The starting design was an antibody Fv modelled against a cyanobacterial DUF433 domain-containing protein, with its binding loops spread over both helices and loops of the target.

Target sequence: MTIAELRTQLLALTPAEKAEAIQTLIQTLDNGSLGITKTPGVCGGDACIANTRIPLWSVINYRRLGAGDRMILEAFPYLTAADLVNVWAYAEAHPEEIERAIQENEEIMQGDEED

Starting design: VH: EVQLVQSGAEVKKPGASVKVSCKASGYIFYLHAIYWVRQAPGQGLEWIGEIEIFSGKKNFNEKFKSRATLTVDTSTSTAYLELSSLRSEDTAVYYCARSMGFGYWGQGTLVTVSS VL: DIQMTQSPSSLSASVGDRVTITCKASQNVYRGFAWFQQKPGKAPKGLIYSKSNLASGVPSRFSGSGSGTDFTLTISSLQPEDFATYYCQQEGLTPSTFGQGTKVEIK

Predicted structure:
């Protein structure tokens, strides 16, 4: 099946069928990659929210410290609720990577000078 | 509420150094970056440099790289800009701002360099 | 470095006028784009972020549009408190860069 043939079939769906197809496709995506990028020189190469310089581990740390979504979005004005969904999906798919990044950055913070 | 509160106005002679402080509150200091900008009288805004608190990484405008020092004290949630070898053209209002923070700026610190 | 070019550098307008200010980036700046208002002796205050989102407390007469490299700030009906200098900024890429400013003066 070509993409053009598939497009024709998708456009012929009812609104309810389109909603179901979207939900099915979302479930089959690698949620750990949606809206998340790793770029050398950006966020130290750690996973970032795409088209930003915001590392995932920073956002996840807010949640671990008890912040709700509203507080997180206030702390990160350029982010949307959809971005948070992508962050949670990535963290679920890559728990060891995120935990390592959090621990590495907590050690740096606690090792800072006494000034 | 997110606040960045800067130290008071400074008057310096040419050749001296100035150190401006920027105390942050209302957010988790080490999970973000802070950058510095200046505005000479009647002029636009000029980016000086940025420090990522969580990594210690610093980026500088080449114009300032030899004279500017960026540091932080995480125990007091305070960032510092030190500018050395001051000249009259360094007279400006200096602002700190939280990176990716839209609208989270300090109130400004007037630095006057005169004989 | 990303150059941000504002147009015009200044304009004169009357209360009630529609004012349009443009900002052109030298490359795609993604989400870190914003518009700021600055009055003399004050720090810049955020008006619009991520192209078209109004900051809390900003009147609805302010609107933003654009994408990629071309951005527009519009004031639909200029009020006395809107006479100020307006800046665009990108902070999506390092270094953060600013437009040169647009001074809006009373005619």
């Amino acid at each position: 099946m070509t993409i053009a043939e598939l497009r024709t079939q998708l456009l012929a769906l009812t609104p309810a069928e389109k909603a179901e197809a979207i939900q099915t496709l979302i479930q089959t995506l690698d949620n750990g990659s949606l809206g998340i990028t790793k770029t050398p020189g950006v966020c130290g190469g750690d996973a970032c929210i795409a088209n930003t310089r915001i590392p995932l581990w920073s956002v996840i740390n807010y949640r671990r410290l008890g912040a709700g979504d509203r507080m997180i979005l206030e702390a990160f004005p350029y982010l949307t609720a959809a971005d948070l969904v992508n962050v949670w999906a990535y963290a679920e798919a890559h728990p060891e990577e995120i935990e390592r990044a959090i621990q590495e950055n907590e050690e740096i913070m606690q090792g800072d000078e006494e000034d | 509420e997110v606040q960045l509160v800067q130290s008071g106005a400074e008057v310096k002679k040419p050749g001296a150094s100035v150190k401006v402080s920027c105390k942050a509150s209302g957010y988790i200091f080490y999970l973000h970056a802070i950058y510095w900008v200046r505005q000479a009288p009647g002029q636009g805004l000029e980016w000086i440099g940025e420090i990522e608190i969580f990594s210690g990484k610093k980026n500088f405008n080449e114009k300032f790289k030899s004279r500017a020092t960026l540091t932080v004290d995480t125990s007091t949630s305070t960032a510092y800009l030190e500018l050395s070898s001051l000249r009259s053209e360094d007279t400006a209002v200096y602002y700190c701002a939280r990176s990716m923070g839209f609208g989270y700026w300090g109130q400004g610190t007037l630095v006057t360099v005169s004989s | 470095d990303i150059q941000m070019t504002q147009s015009p550098s200044s304009l004169s307008a009357s209360v009630g006028d529609r004012v349009t200010i443009t900002c052109k980036a030298s490359q795609n700046v993604y989400r870190g784009f914003a518009w700021f208002q600055q009055k003399p002796g004050k720090a810049p205050k955020g008006l619009i972020y991520s192209k078209s989102n109004l900051a809390s407390g900003v009147p609805s007469r302010f609107s933003g549009s654009g994408s990629g490299t071309d951005f527009t700030l519009t004031i639909s009906s200029l009020q006395p408190e809107d006479f100020a200098t307006y800046y665009c900024q990108q902070e999506g890429l390092t270094p953060s860069t600013f437009g040169q400013g647009t001074k809006v003066e009373i005619k």

Residues are numbered sequentially along each chain. Heavy-chain CDR-H1 lay against the target helix carrying W57, Y62 and L65, while CDR-H3 met the stretch from target E74 to Y78. Light-chain CDR-L1 sat by target N51, and both chains surrounded target R53. All structures and changes in binding were computed, with none measured experimentally. Each candidate was compared with the template, the best design up to that point.

The first candidate carried light-chain G32→N, at a CDR-L1 glycine that only grazed target Y78. The edit was predicted to stabilize binding, and it entered the template. The asparagine hydrogen-bonded to the backbone of target N51. Adding a polar partner where there had been no side chain probably outweighed nearby losses, including the bond from heavy-chain S99 to target R53.

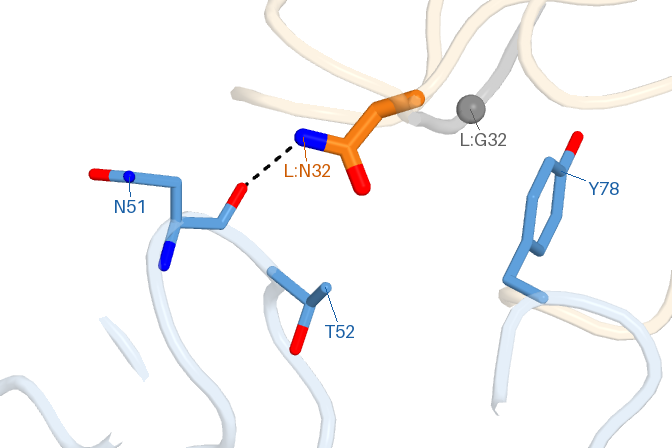
Light-chain G32→N with target N51, T52 and Y78, showing the old residue in gray, the new in orange and the target in blue. Only one of the repeated predictions is pictured each time, with dashes for its possible hydrogen bonds; the discussion ignores those that don't recur across predictions.

Heavy-chain Y104→E replaced a CDR-H3 tyrosine that rested on target P77 and hydrogen-bonded to the backbone of target E74. The template was predicted to remain by far the better binder. Glutamate found no lasting contact, probably because it had no ring to lay on the proline and its charge was unwelcome near target E74.

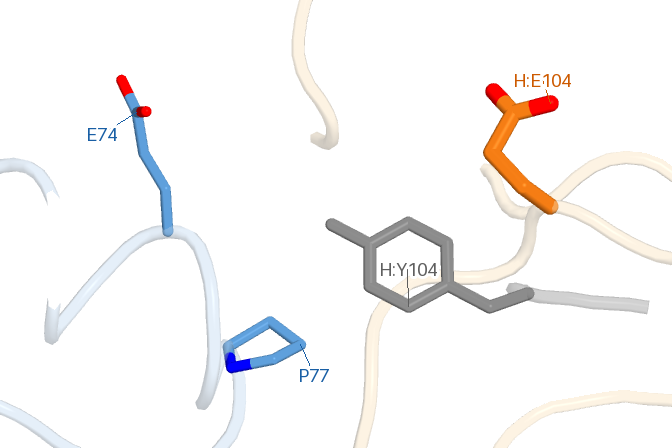
Heavy-chain Y104→E with target E74 and P77.

Heavy-chain I28→G changed a CDR-H1 residue that packed against target Y62 and L65, its backbone bonding to that tyrosine. Predicted affinity fell sharply. Glycine held no steady contact, and heavy-chain Y104 lost its bond to target E74. The missing hydrophobic bulk and added flexibility may both have loosened the loop.

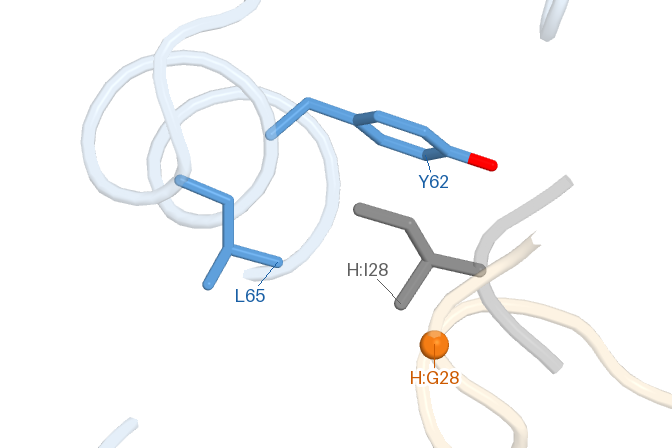
Heavy-chain I28→G with target Y62 and L65.

In CDR-H2, heavy-chain S55→N replaced a serine whose backbone hydrogen-bonded to target N105. The computed effect on binding was stabilizing, and the edit was carried forward. The asparagine only brushed target C43, G44 and I108, so the contacts did not explain the gain.

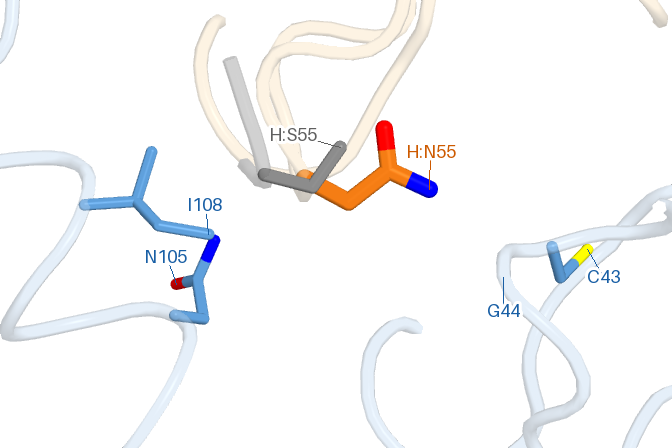
Heavy-chain S55→N with target C43, G44, N105 and I108.

Heavy-chain Y30→K exchanged a CDR-H1 tyrosine lying against target M109. This candidate was predicted to match the template as a binder and was not adopted. Lysine kept the contact, while heavy-chain R98 gained packing on target A75. The hydrocarbon part of lysine apparently served about as well as the ring.

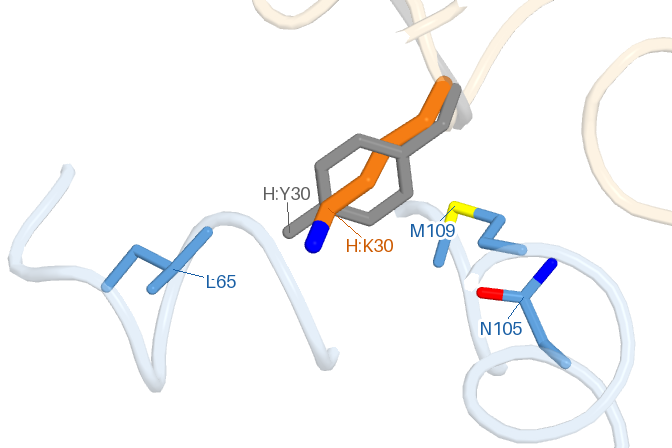
Heavy-chain Y30→K with target L65, N105 and M109.

Light-chain G92→W put a large ring at a CDR-L3 position that had scarcely reached target R53. Predicted affinity was about the same, and the template stood. Tryptophan covered target T39, V42, N51 and T52, and its backbone bonded to target R53. However, light-chain E91 lost its hydrogen bonds to target R53 and Y78, as did heavy-chain K57 to target G41, so gains and losses may have cancelled.

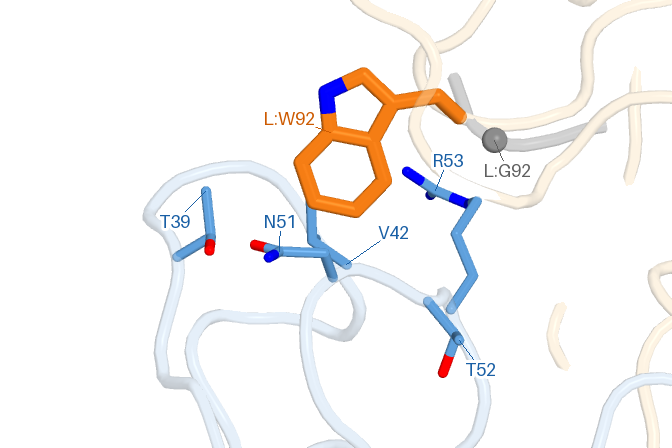
Light-chain G92→W with target T39, V42, N51, T52 and R53.

Heavy-chain L31→F enlarged a CDR-H1 leucine that sat among target S58, N61 and Y62, with a backbone hydrogen bond to the serine. The edit was computed to be strongly destabilizing for binding. Phenylalanine reached target W57 and L65 but left S58, and heavy-chain F54 lost a backbone bond to target N105. The ring was probably too bulky to sit as leucine had.

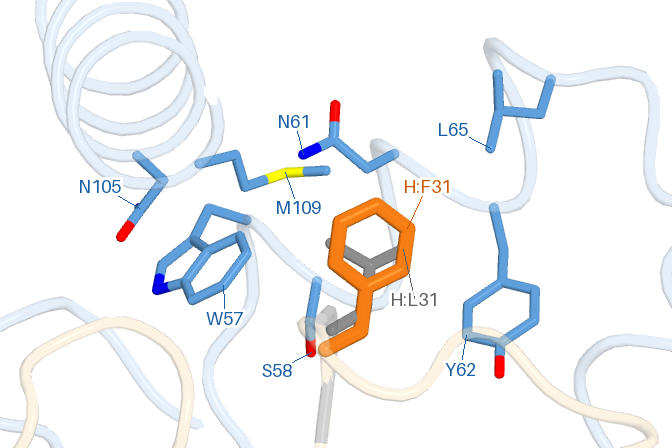
Heavy-chain L31→F with target W57, S58, N61, Y62 and L65.

Heavy-chain F54→R replaced a CDR-H2 residue that packed against target C43, P55 and W57 and bonded through its backbone to target N105. The prediction left the template as the better binder. Arginine lay along target W57 and N105 but gave up C43 and P55, suggesting that this largely nonpolar patch preferred a flat ring to a flexible, charged chain.

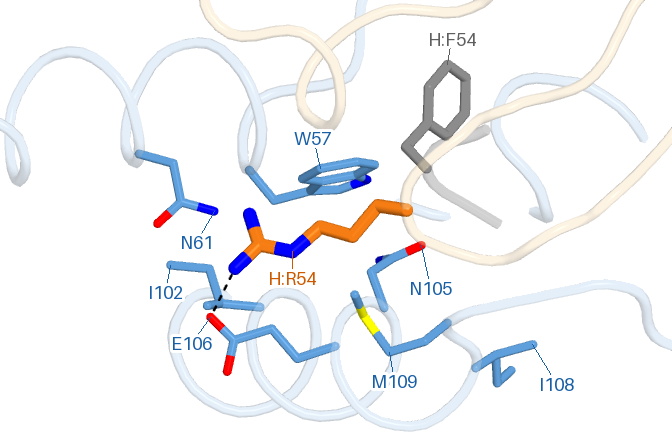
Heavy-chain F54→R with target W57, N105 and I108.

Heavy-chain L31→V shortened the leucine beside target S58, N61 and Y62. Modelled affinity dropped far below the template's. Valine still touched those residues and target W57, but the backbone bond to target S58 disappeared. Branching so close to the main chain may have pushed the loop out of position.

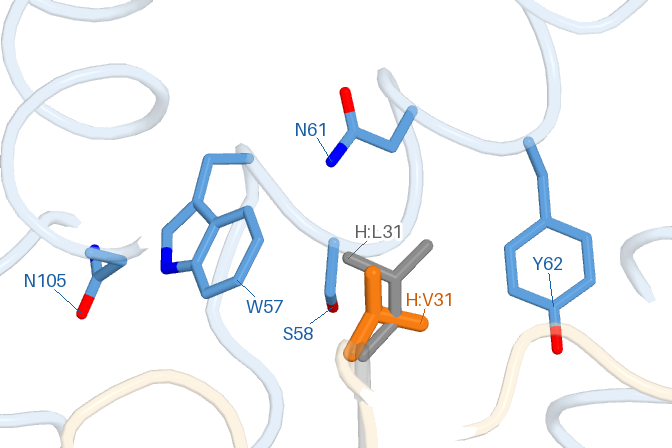
Heavy-chain L31→V with target W57, S58, N61 and Y62.

Heavy-chain L31→N offered the same target residues a polar side chain of roughly leucine's size. The predicted effect on binding was destabilizing. Asparagine kept the backbone bond to target S58 and added side-chain bonds to target N61 and the S58 backbone. These probably did not repay the cost of stripping water from an amide, though keeping the original bond may explain why it fared less badly than valine or phenylalanine.

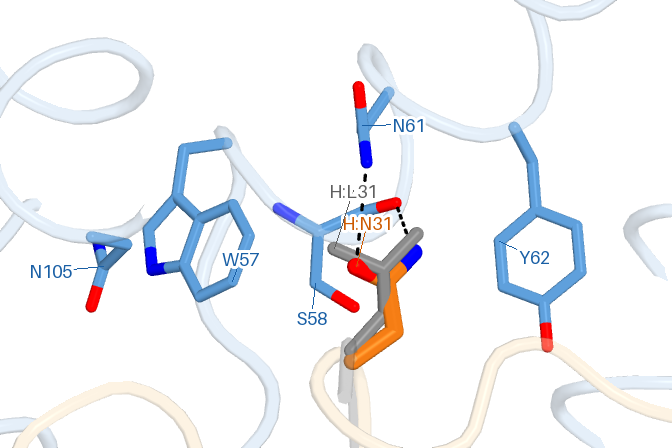
Heavy-chain L31→N with target W57, S58, N61 and Y62.

Heavy-chain S99→A removed a CDR-H3 hydroxyl from a residue that by then only skimmed target R53. The candidate was expected to bind about as well as the template, which was retained. Alanine made the same faint contact, suggesting that the hydroxyl had been contributing little.

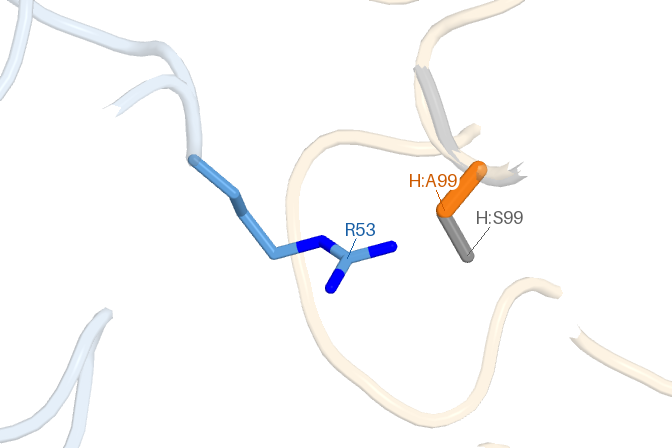
Heavy-chain S99→A with target R53.

Light-chain E91→D shortened a CDR-L3 glutamate that packed against and hydrogen-bonded to target Y78, while its backbone bonded to target R53. The edit was predicted to enhance affinity and joined the template. Aspartate let go of the tyrosine but kept the backbone bond and formed a salt bridge with target R53. The shorter chain seemingly placed the same charge where it paired better.

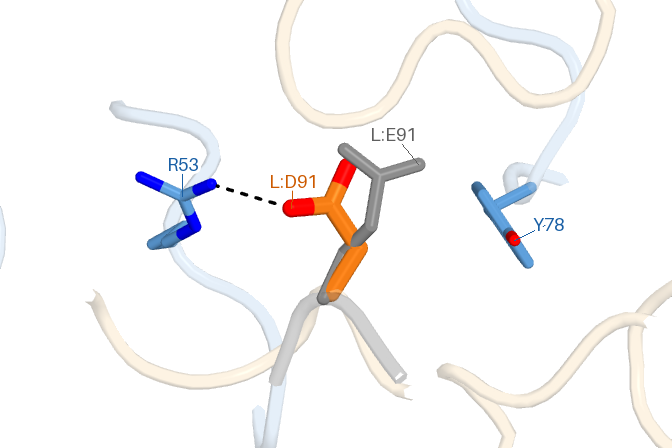
Light-chain E91→D with target R53 and Y78.

Heavy-chain F54→K replaced the ring resting on target C43, P55 and W57. It was computed to destabilize binding. Lysine kept target W57 and reached N105, E106 and M109, with a backbone-to-backbone bond to the last. As with arginine, new contacts apparently could not make up for leaving target C43 and P55.

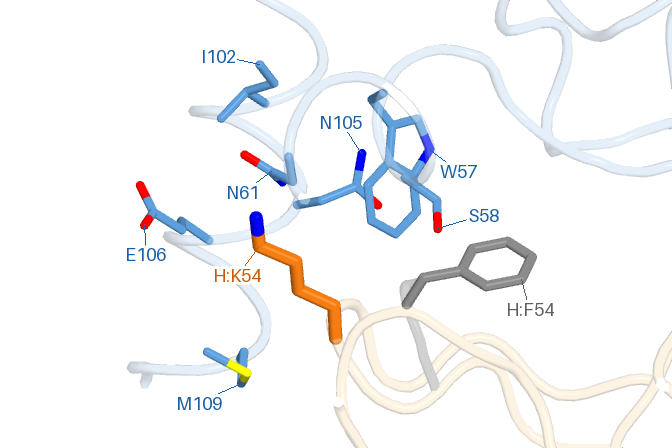
Heavy-chain F54→K with target W57, N105, E106 and M109.

Light-chain T94→W enlarged a CDR-L3 residue that was only lightly in touch with target R53. The template remained the better predicted binder. Tryptophan engaged the arginine no more closely, and the contacts offered no clear reason for the decline.

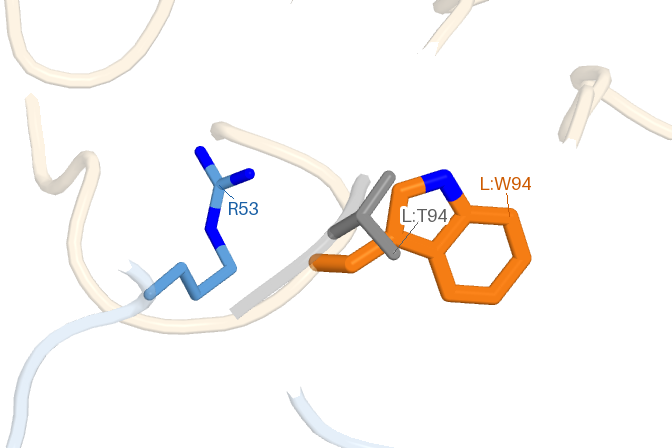
Light-chain T94→W with target R53.

Heavy-chain F54→I substituted a branched hydrocarbon for the ring on target C43, P55 and W57. Predicted affinity was greatly reduced. Isoleucine touched target W57 and N105, while heavy-chain I28 and Y104 lost their hydrogen bonds to the target. Hydrophobicity alone seemed insufficient here, pointing to a need for the ring's shape and reach.

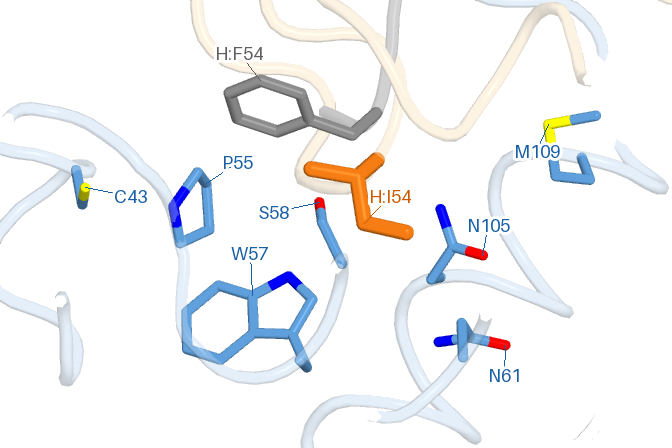
Heavy-chain F54→I with target C43, P55, W57 and N105.

Heavy-chain M100→W changed a CDR-H3 methionine nestled among target T52, R53, I54 and Y78. The edit was predicted to destabilize binding severely. Tryptophan bonded to the backbone of target R53 and packed against target I54, P55 and F76, but heavy-chain I28 and Y104 again lost their hydrogen bonds. The rigid ring may have wedged apart surfaces that flexible methionine let close.

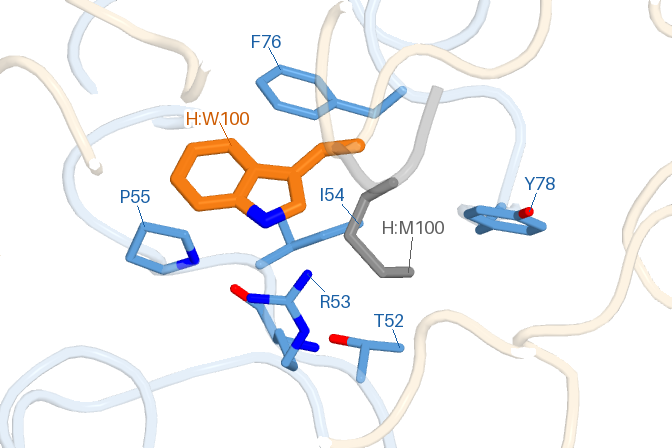
Heavy-chain M100→W with target T52, R53, I54, P55, F76 and Y78.

Heavy-chain I28→S put a small polar residue where isoleucine had met target Y62 and L65. The template was expected to bind far better than this candidate. Serine made no stable contact, and heavy-chain R98 and M100 lost contacts too. Since serine fared like glycine, lost hydrophobic packing was a likelier common cause than flexibility alone.

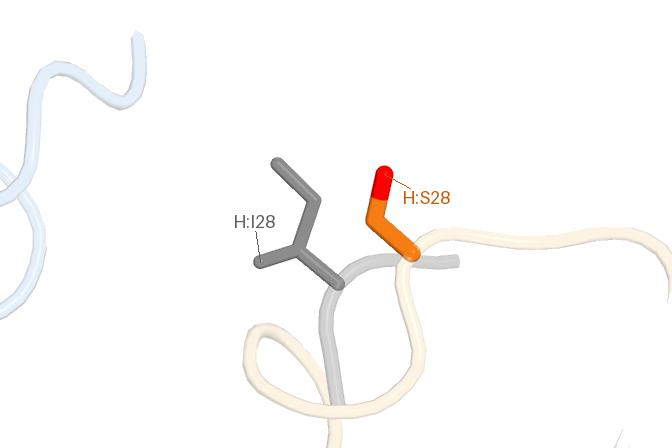
Heavy-chain I28→S with the old binder overlaid on the new pose and no target residue near enough to draw.

Heavy-chain L31→F was tried again, now alongside light-chain D91, where the leucine touched target W57, S58, N61 and Y62. Predicted affinity once more fell steeply. The ring met target N61, Y62 and L65 without the backbone bond to S58, and heavy-chain I28 lost its hold on target L65. The misfit thus seemed to persist across templates.

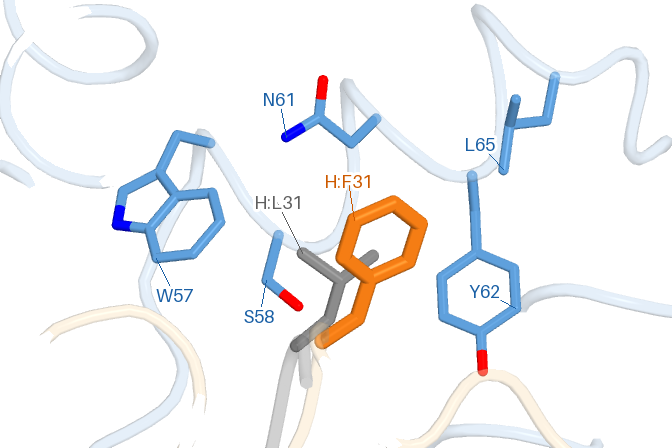
Heavy-chain L31→F with target W57, S58, N61, Y62 and L65.

The best design overall combined light-chain G32→N, heavy-chain S55→N and light-chain E91→D. It was predicted to bind far better than the starting design, and its interface was modelled with confidence.

Final design: VH: EVQLVQSGAEVKKPGASVKVSCKASGYIFYLHAIYWVRQAPGQGLEWIGEIEIFNGKKNFNEKFKSRATLTVDTSTSTAYLELSSLRSEDTAVYYCARSMGFGYWGQGTLVTVSS VL: DIQMTQSPSSLSASVGDRVTITCKASQNVYRNFAWFQQKPGKAPKGLIYSKSNLASGVPSRFSGSGSGTDFTLTISSLQPEDFATYYCQQDGLTPSTFGQGTKVEIK

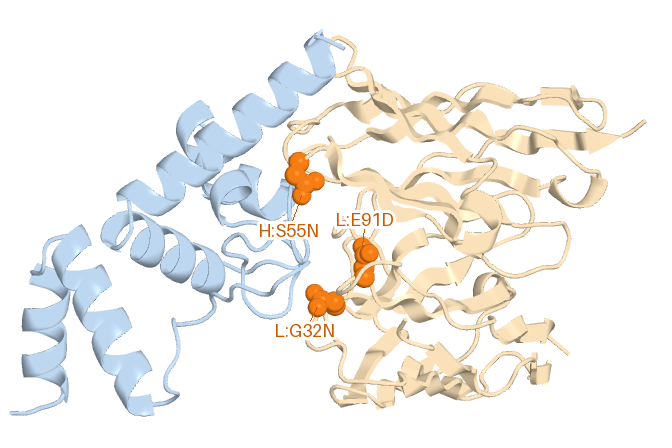
The final complex, with the target pale blue, the binder pale orange and side chains that differ from the start as orange spheres.

Against this target, the predictions favored closely fitted hydrophobic side chains on the heavy chain. These were isoleucine at 28 against target Y62 and L65, leucine at 31 with its backbone bonded to target S58, phenylalanine at 54 across target C43, P55 and W57, and flexible methionine at 100 by target I54 and Y78. Heavy-chain Y104 supplied both a ring for target P77 and a hydrogen bond to the target E74 backbone.

Around that core, they favored short polar side chains: a light-chain amide at 32 for the target N51 backbone, a light-chain aspartate at 91 joining heavy-chain E50 on target R53, and, for unclear reasons, heavy-chain asparagine at 55. Heavy-chain positions 30 and 99 and light-chain position 92 tolerated the edits tried. The predictions argued against shrinking heavy-chain I28, reshaping heavy-chain L31 or F54, putting charge in place of heavy-chain F54 or Y104, and placing tryptophan at heavy-chain 100 or light-chain 94, even where the substitute made new contacts of its own.